# Mutating a nanobody against an alpha/beta fold hydrolase

The starting design was a 114-residue nanobody set against an alpha/beta fold hydrolase from Alphaproteobacteria. All structures and outcomes here were computed, not measured at the bench.

Target sequence: MCGVTAFPPILRRAFVDLTDGQVHVRRVAGSAGQVPLLCLHQSPASSLTYAEILPLFGRTAVAVDTPGFGESFRPAVRPDVPAYARWIGAVAAALGYPRIDVMGLFTGAAIASELAATRPDLVRRVVLAGPPLFDAAQRCGFVDNAWPVAPQPDGSHLQREWQRTMARPMPVPFARRCDAFNEYYRGGANAIWGELAVADYALADTLPRIAQPTLVLQPEGIHGDGAGALALLPNGRIRPIACLGYAMLQAVPDRVAAEVASFLDGDAA

Starting nanobody: QVQLVESGGGLVQAEGSLRLSCLVSGDTSSIIAIGWYRQAPGKQREFVARINNLGRIFYADSVRGRFTISKDNSKKTLYLQMGSLQPEDTAVYYCRLDTYREYWGQGTQVTVSS

Numbering is sequential along each chain, not by an antibody scheme, and any residue numbered above 114 is the target's.

The nanobody sat across a helix, loop and strand near the target's C-terminus. I32 in CDR1 rested on the helix at A227, L230 and A231. In CDR2, R50 and N52 hydrogen-bonded to the target backbone, while R56 and F58 lay against P208. CDR3 met the strand, with Y100 on I238 and E102 paired with R237 and R239. From the framework, F47 covered P234 and N235, and Y37, R45 and W104 gathered around the terminal A269.

## Step 1: E102→N

Given E102→N, the variant was expected to fall far short of the starting design in binding the target. The CDR3 glutamate had formed salt bridges with target R237 and R239, and with asparagine the nanobody could not be placed reliably. A shorter, neutral amide was probably a poor partner for the arginines.

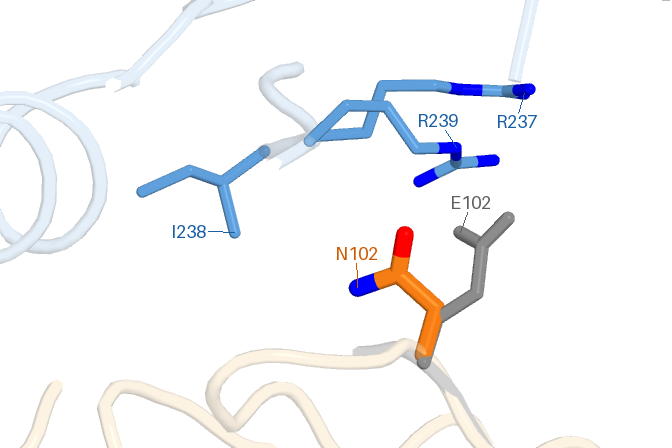
E102→N laid onto the earlier pose near target R237, I238 and R239, with the old side chain gray, the new one orange and target residues blue. These views use one predicted model apiece and draw its polar contacts as dashes; the text goes by what most predictions agree on, which may be fewer bonds.

## Step 2: E102→W

The E102→W variant performed far worse in the predictions than the current lead, still the starting design. No dependable binding arrangement emerged. Tryptophan can stack against arginine but cannot form a salt bridge, so the loss with both a small and a large neutral residue suggested that charge mattered here.

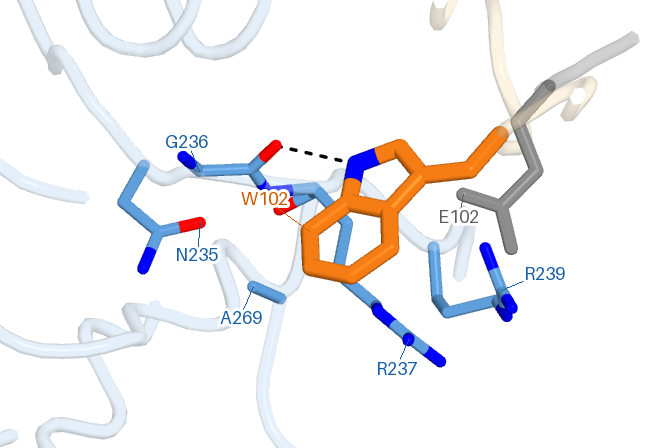
E102→W with target N235, G236, R237, R239 and A269.

## Step 3: F58→Y and D98→R

With F58→Y and D98→R, predicted affinity dropped steeply, and the binding geometry became uncertain. Binder F58 had lain against target P208, L232 and P234, while D98 in CDR3 had only grazed L230 and G236. A hydroxyl might have been unwelcome on that nonpolar patch, or added positive charge near target R237, but the effects could not be separated.

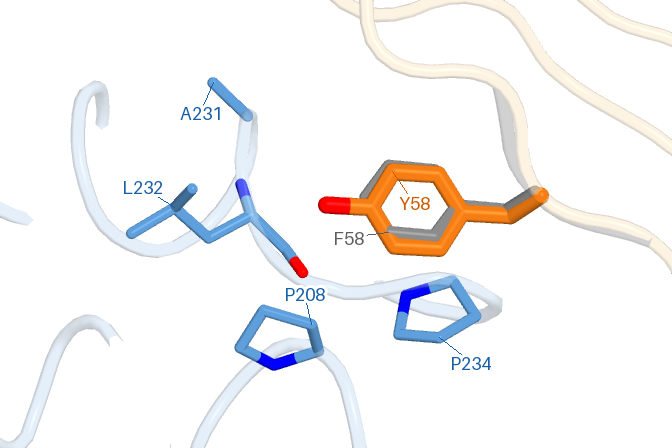
F58→Y laid onto the earlier pose beside target P208, A231, L232 and P234.

## Step 4: N52→H and R56→I

The complex carrying N52→H and R56→I was modelled as much weaker than the current lead's, with no trustworthy orientation. Binder N52 had touched target A231 and hydrogen-bonded to its backbone, and R56 had leaned on P208. Histidine may have spoiled that bond's geometry, or isoleucine may have lacked the reach.

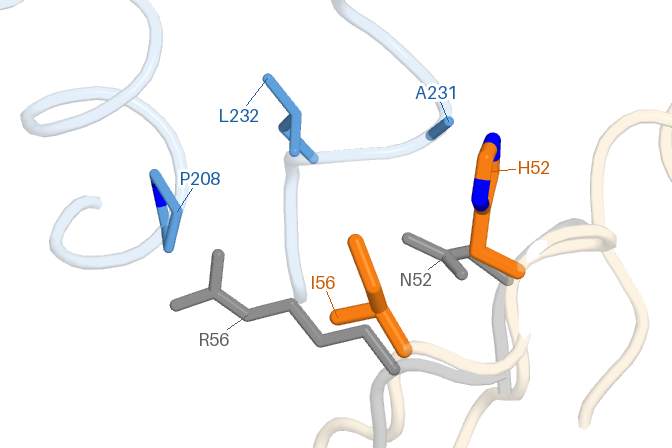
N52→H and R56→I with target P208, A231 and L232.

## Step 5: R56→L

The single mutation R56→L underperformed the current lead in the predictions. Arginine had rested on target P208, whereas leucine lost that contact and only brushed L232. Leucine suits a nonpolar surface chemically, so its shorter length was the likelier problem.

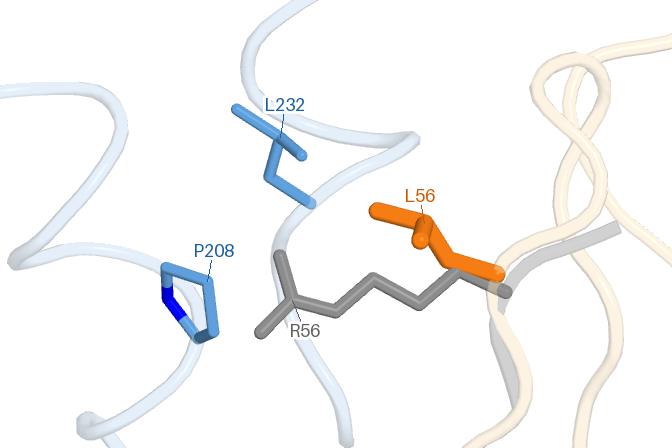
R56→L with target P208 and L232.

## Step 6: R101→E

The R101→E variant's affinity was estimated to be higher than the current lead's, and the mutation was carried forward. Neither side chain at this CDR3 position touched the target consistently, so contacts did not explain the gain. Reversing the charge may have eased longer-range repulsion from target R237 and R239.

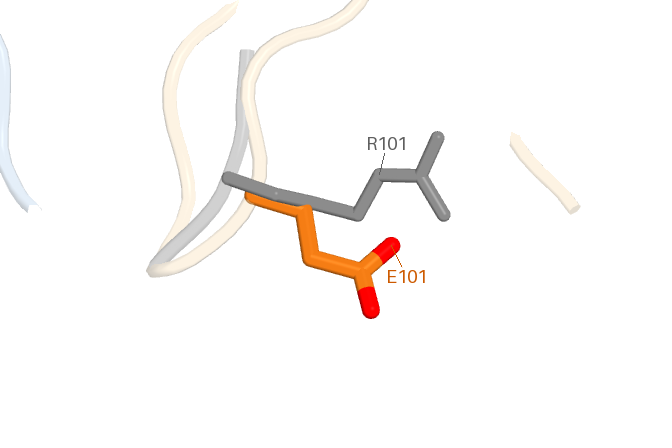
R101→E, with no target residue close enough to be drawn.

## Step 7: Y100→I

Given Y100→I, the variant was expected to surpass the current lead in binding, and it took over with E101 retained. In CDR3, tyrosine had spread across target Q218, A227, I238 and P240, while isoleucine kept only I238 and P240. A compact aliphatic side chain perhaps fitted these nonpolar strand residues better, despite covering less ground.

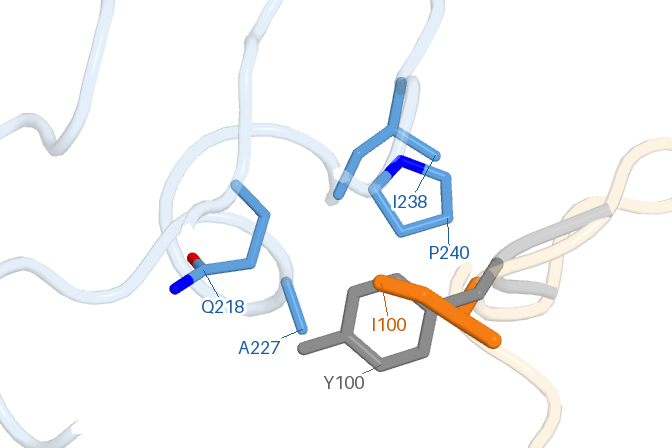
Y100→I with target Q218, A227, I238 and P240.

## Step 8: R56→M and F58→I

The variant with R56→M and F58→I fared far worse than the current lead in the modelling, which found no convincing placement. Both original CDR2 residues had touched target P208, with F58 also covering L232 and P234. The replacements were hydrophobic, so shape seemed a likelier cause than polarity, though this step could not single out either mutation.

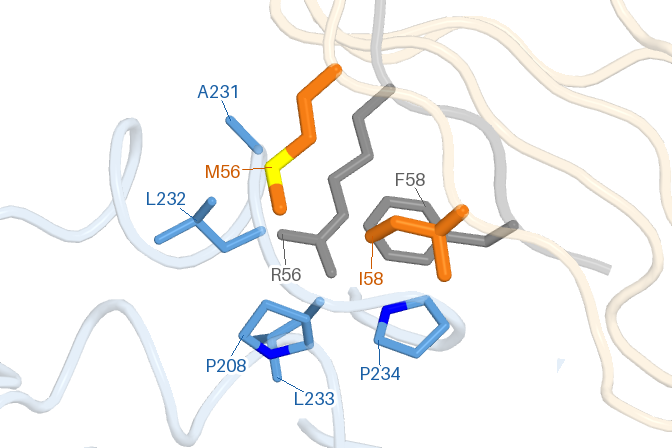
R56→M and F58→I near target P208, L232 and P234.

## Step 9: I100→H

Where I100→H was made, computed affinity fell. Isoleucine had sat against target I238 and P240, but histidine merely skimmed these and A227, plausibly because a flat, polar ring suited the surface less well. Elsewhere, binder R45 lost its hydrogen bond to the A269 backbone and was no longer close to the like-charged R237.

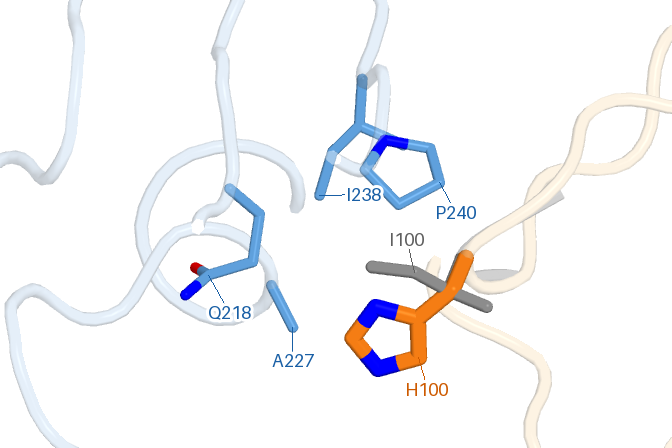
I100→H with target Q218, A227, I238 and P240.

## Step 10: T28→I and F58→I

With T28→I and F58→I, the complex was predicted to hold much less tightly than the current lead's, and its geometry was unresolved. Binder T28 in CDR1 had made no lasting contact, whereas F58 had covered target P208, L232 and P234. Suspicion fell on F58→I, shared with step 8, although neither step isolated it.

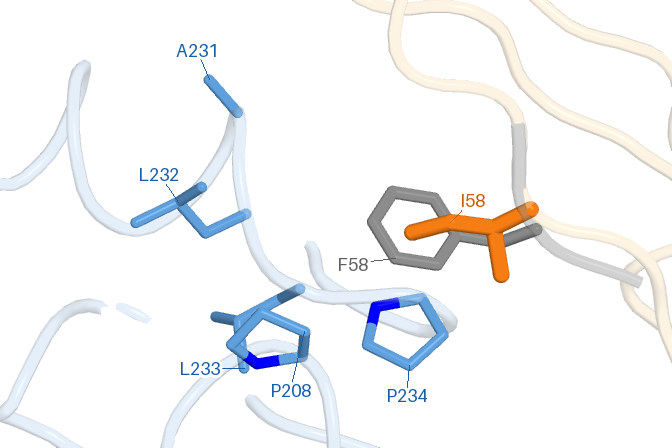
F58→I near target P208, L232 and P234.

## Step 11: T28→I and R56→M

The pair T28→I and R56→M outperformed the current lead in the predictions, and both joined I100 and E101. Binder position 28 still made no regular contact. Methionine kept target P208 and added L232, while binder F58 let go of L232 and I100 of P240. A long, flexible, nonpolar chain may have supplied the reach leucine lacked, but the gain belonged to the pair.

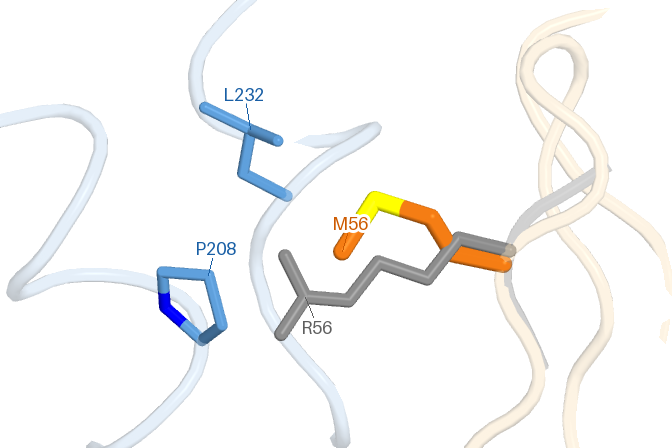
R56→M with target P208 and L232.

## Step 12: I32→V and N52→R

Affinity with I32→V and N52→R was estimated to be far lower than the current lead's, and no reliable complex emerged. Valine trimmed the binder side chain that had rested on target A227, L230 and A231. Arginine put a long, charged group where asparagine had bonded to the A231 backbone. Either could have upset the fit against the helix.

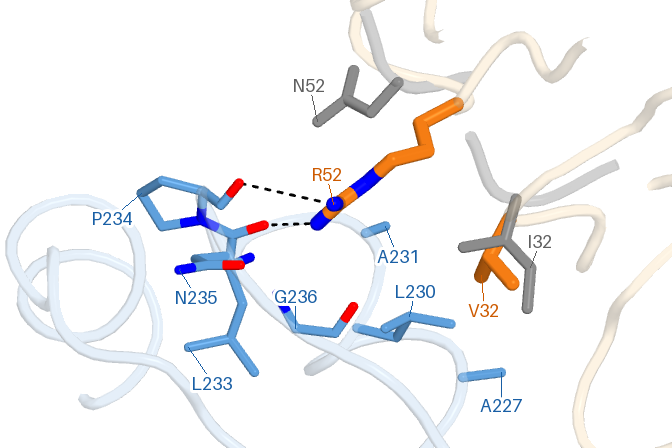
I32→V and N52→R near target A227, L230 and A231.

## Step 13: L54→Y and I100→L

Given L54→Y and I100→L, the variant was expected to bind less well than the current lead. In CDR2, L54 had hardly reached target L232, whereas tyrosine settled on A231. Leucine at binder position 100 kept the I238 contact, and F58 regained L232. The contacts looked no poorer and did not account for the decline.

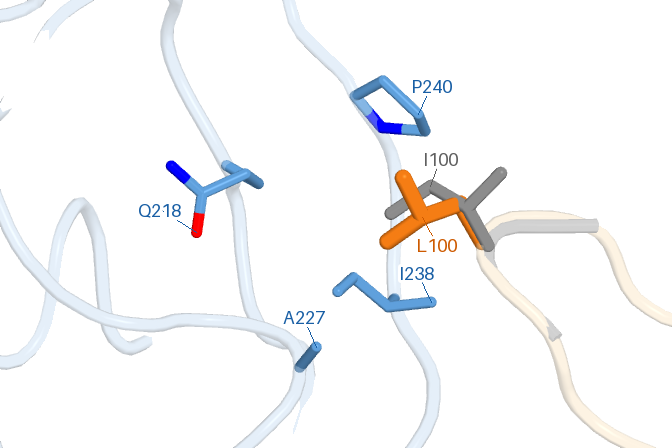
I100→L with target Q218, A227, I238 and P240.

## Step 14: F58→I

On its own, F58→I performed far worse than the current lead in the modelling. Phenylalanine had spanned target P208 and P234, but isoleucine reached only P234. The framework contacts changed too: W104 picked up A269, but Q44 lost its hold on G266 and D267, and R45 its backbone hydrogen bond with A268. Aromatic rings stack well against prolines, and this one probably helped seat the whole nanobody. Its removal could also explain steps 8 and 10.

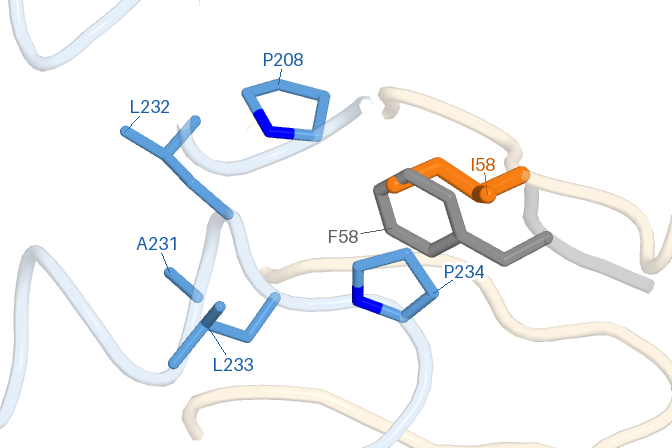
F58→I with target P208, A231, L232, L233 and P234.

## Step 15: R50→I and N52→D

With R50→I and N52→D in CDR2, predicted affinity fell sharply, leaving no credible binding mode. R50 had hydrogen-bonded to the target backbone at L230 and L233 and lain against P234, while N52 had bonded to A231. Backbone carbonyls at a helix end favor hydrogen-bond donors, and neither new side chain offered one. That was a plausible cause, though each mutation's share remained unknown.

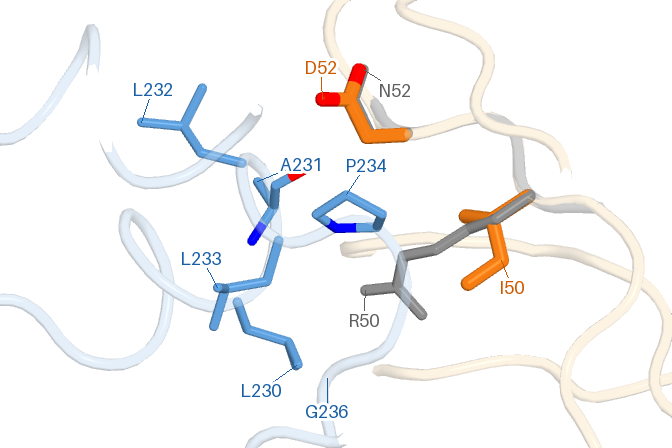
R50→I and N52→D laid onto the earlier pose near target L230, A231, L233 and P234.

## Step 16: I32→F

The I32→F complex was modelled as far weaker than the current lead's, and the nanobody's position was left in doubt. The CDR1 isoleucine had fitted against target A227, L230 and A231. Alanines let a partner come close to a helix, so there may have been too little room for a phenyl ring.

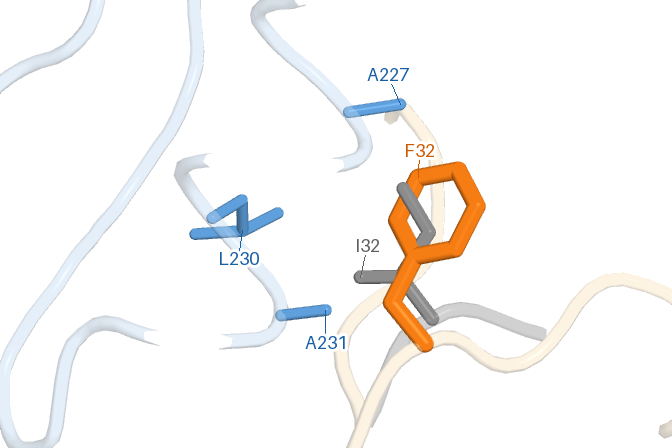
I32→F with target A227, L230 and A231.

## The final design

The best design came from step 11 and carried T28→I, R56→M, Y100→I and R101→E. It was predicted to bind far better than the start, with a confidently modelled interface.

Final nanobody: QVQLVESGGGLVQAEGSLRLSCLVSGDISSIIAIGWYRQAPGKQREFVARINNLGMIFYADSVRGRFTISKDNSKKTLYLQMGSLQPEDTAVYYCRLDTIEEYWGQGTQVTVSS

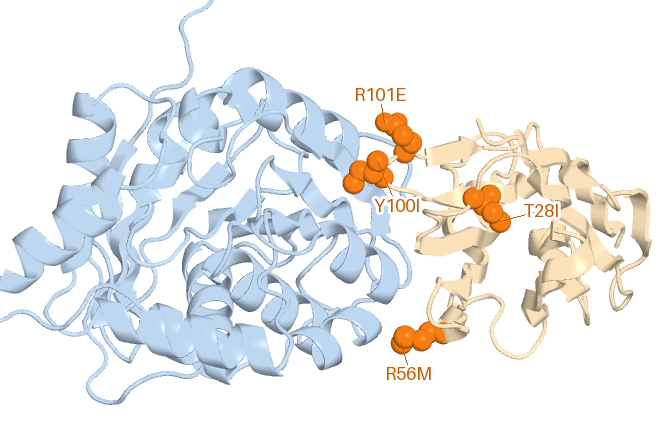
The whole final complex, with the target pale blue, the binder pale orange and side chains that differ from the start as orange spheres.

## What this target wants from a binder

The predictions favored an acidic residue at binder position 102 facing target R237 and R239, phenylalanine at 58 spanning P208 and P234, and a medium-sized aliphatic residue at 32 against the helix. Every single mutation tried at these positions brought a large predicted loss. They also favored keeping R50 and N52 as hydrogen-bond donors to the target backbone, although these were changed only in paired mutations.

At binder position 100, isoleucine against target I238 was preferred to tyrosine or histidine. Position 56 appeared to need a long, flexible side chain to reach P208, with methionine favored in the company of I28. Glutamate was preferred to arginine at 101, even without steady contact. The binder's Y37, Q44 and R45 held the target's tail, F47 covered P234 and N235, and R96 bonded to the G236 backbone, but none of these was varied.

The predictions argued against neutralizing binder position 102, removing the ring at 58 or enlarging 32, and more tentatively against short, branched residues at 56 or extra positive charge in CDR3.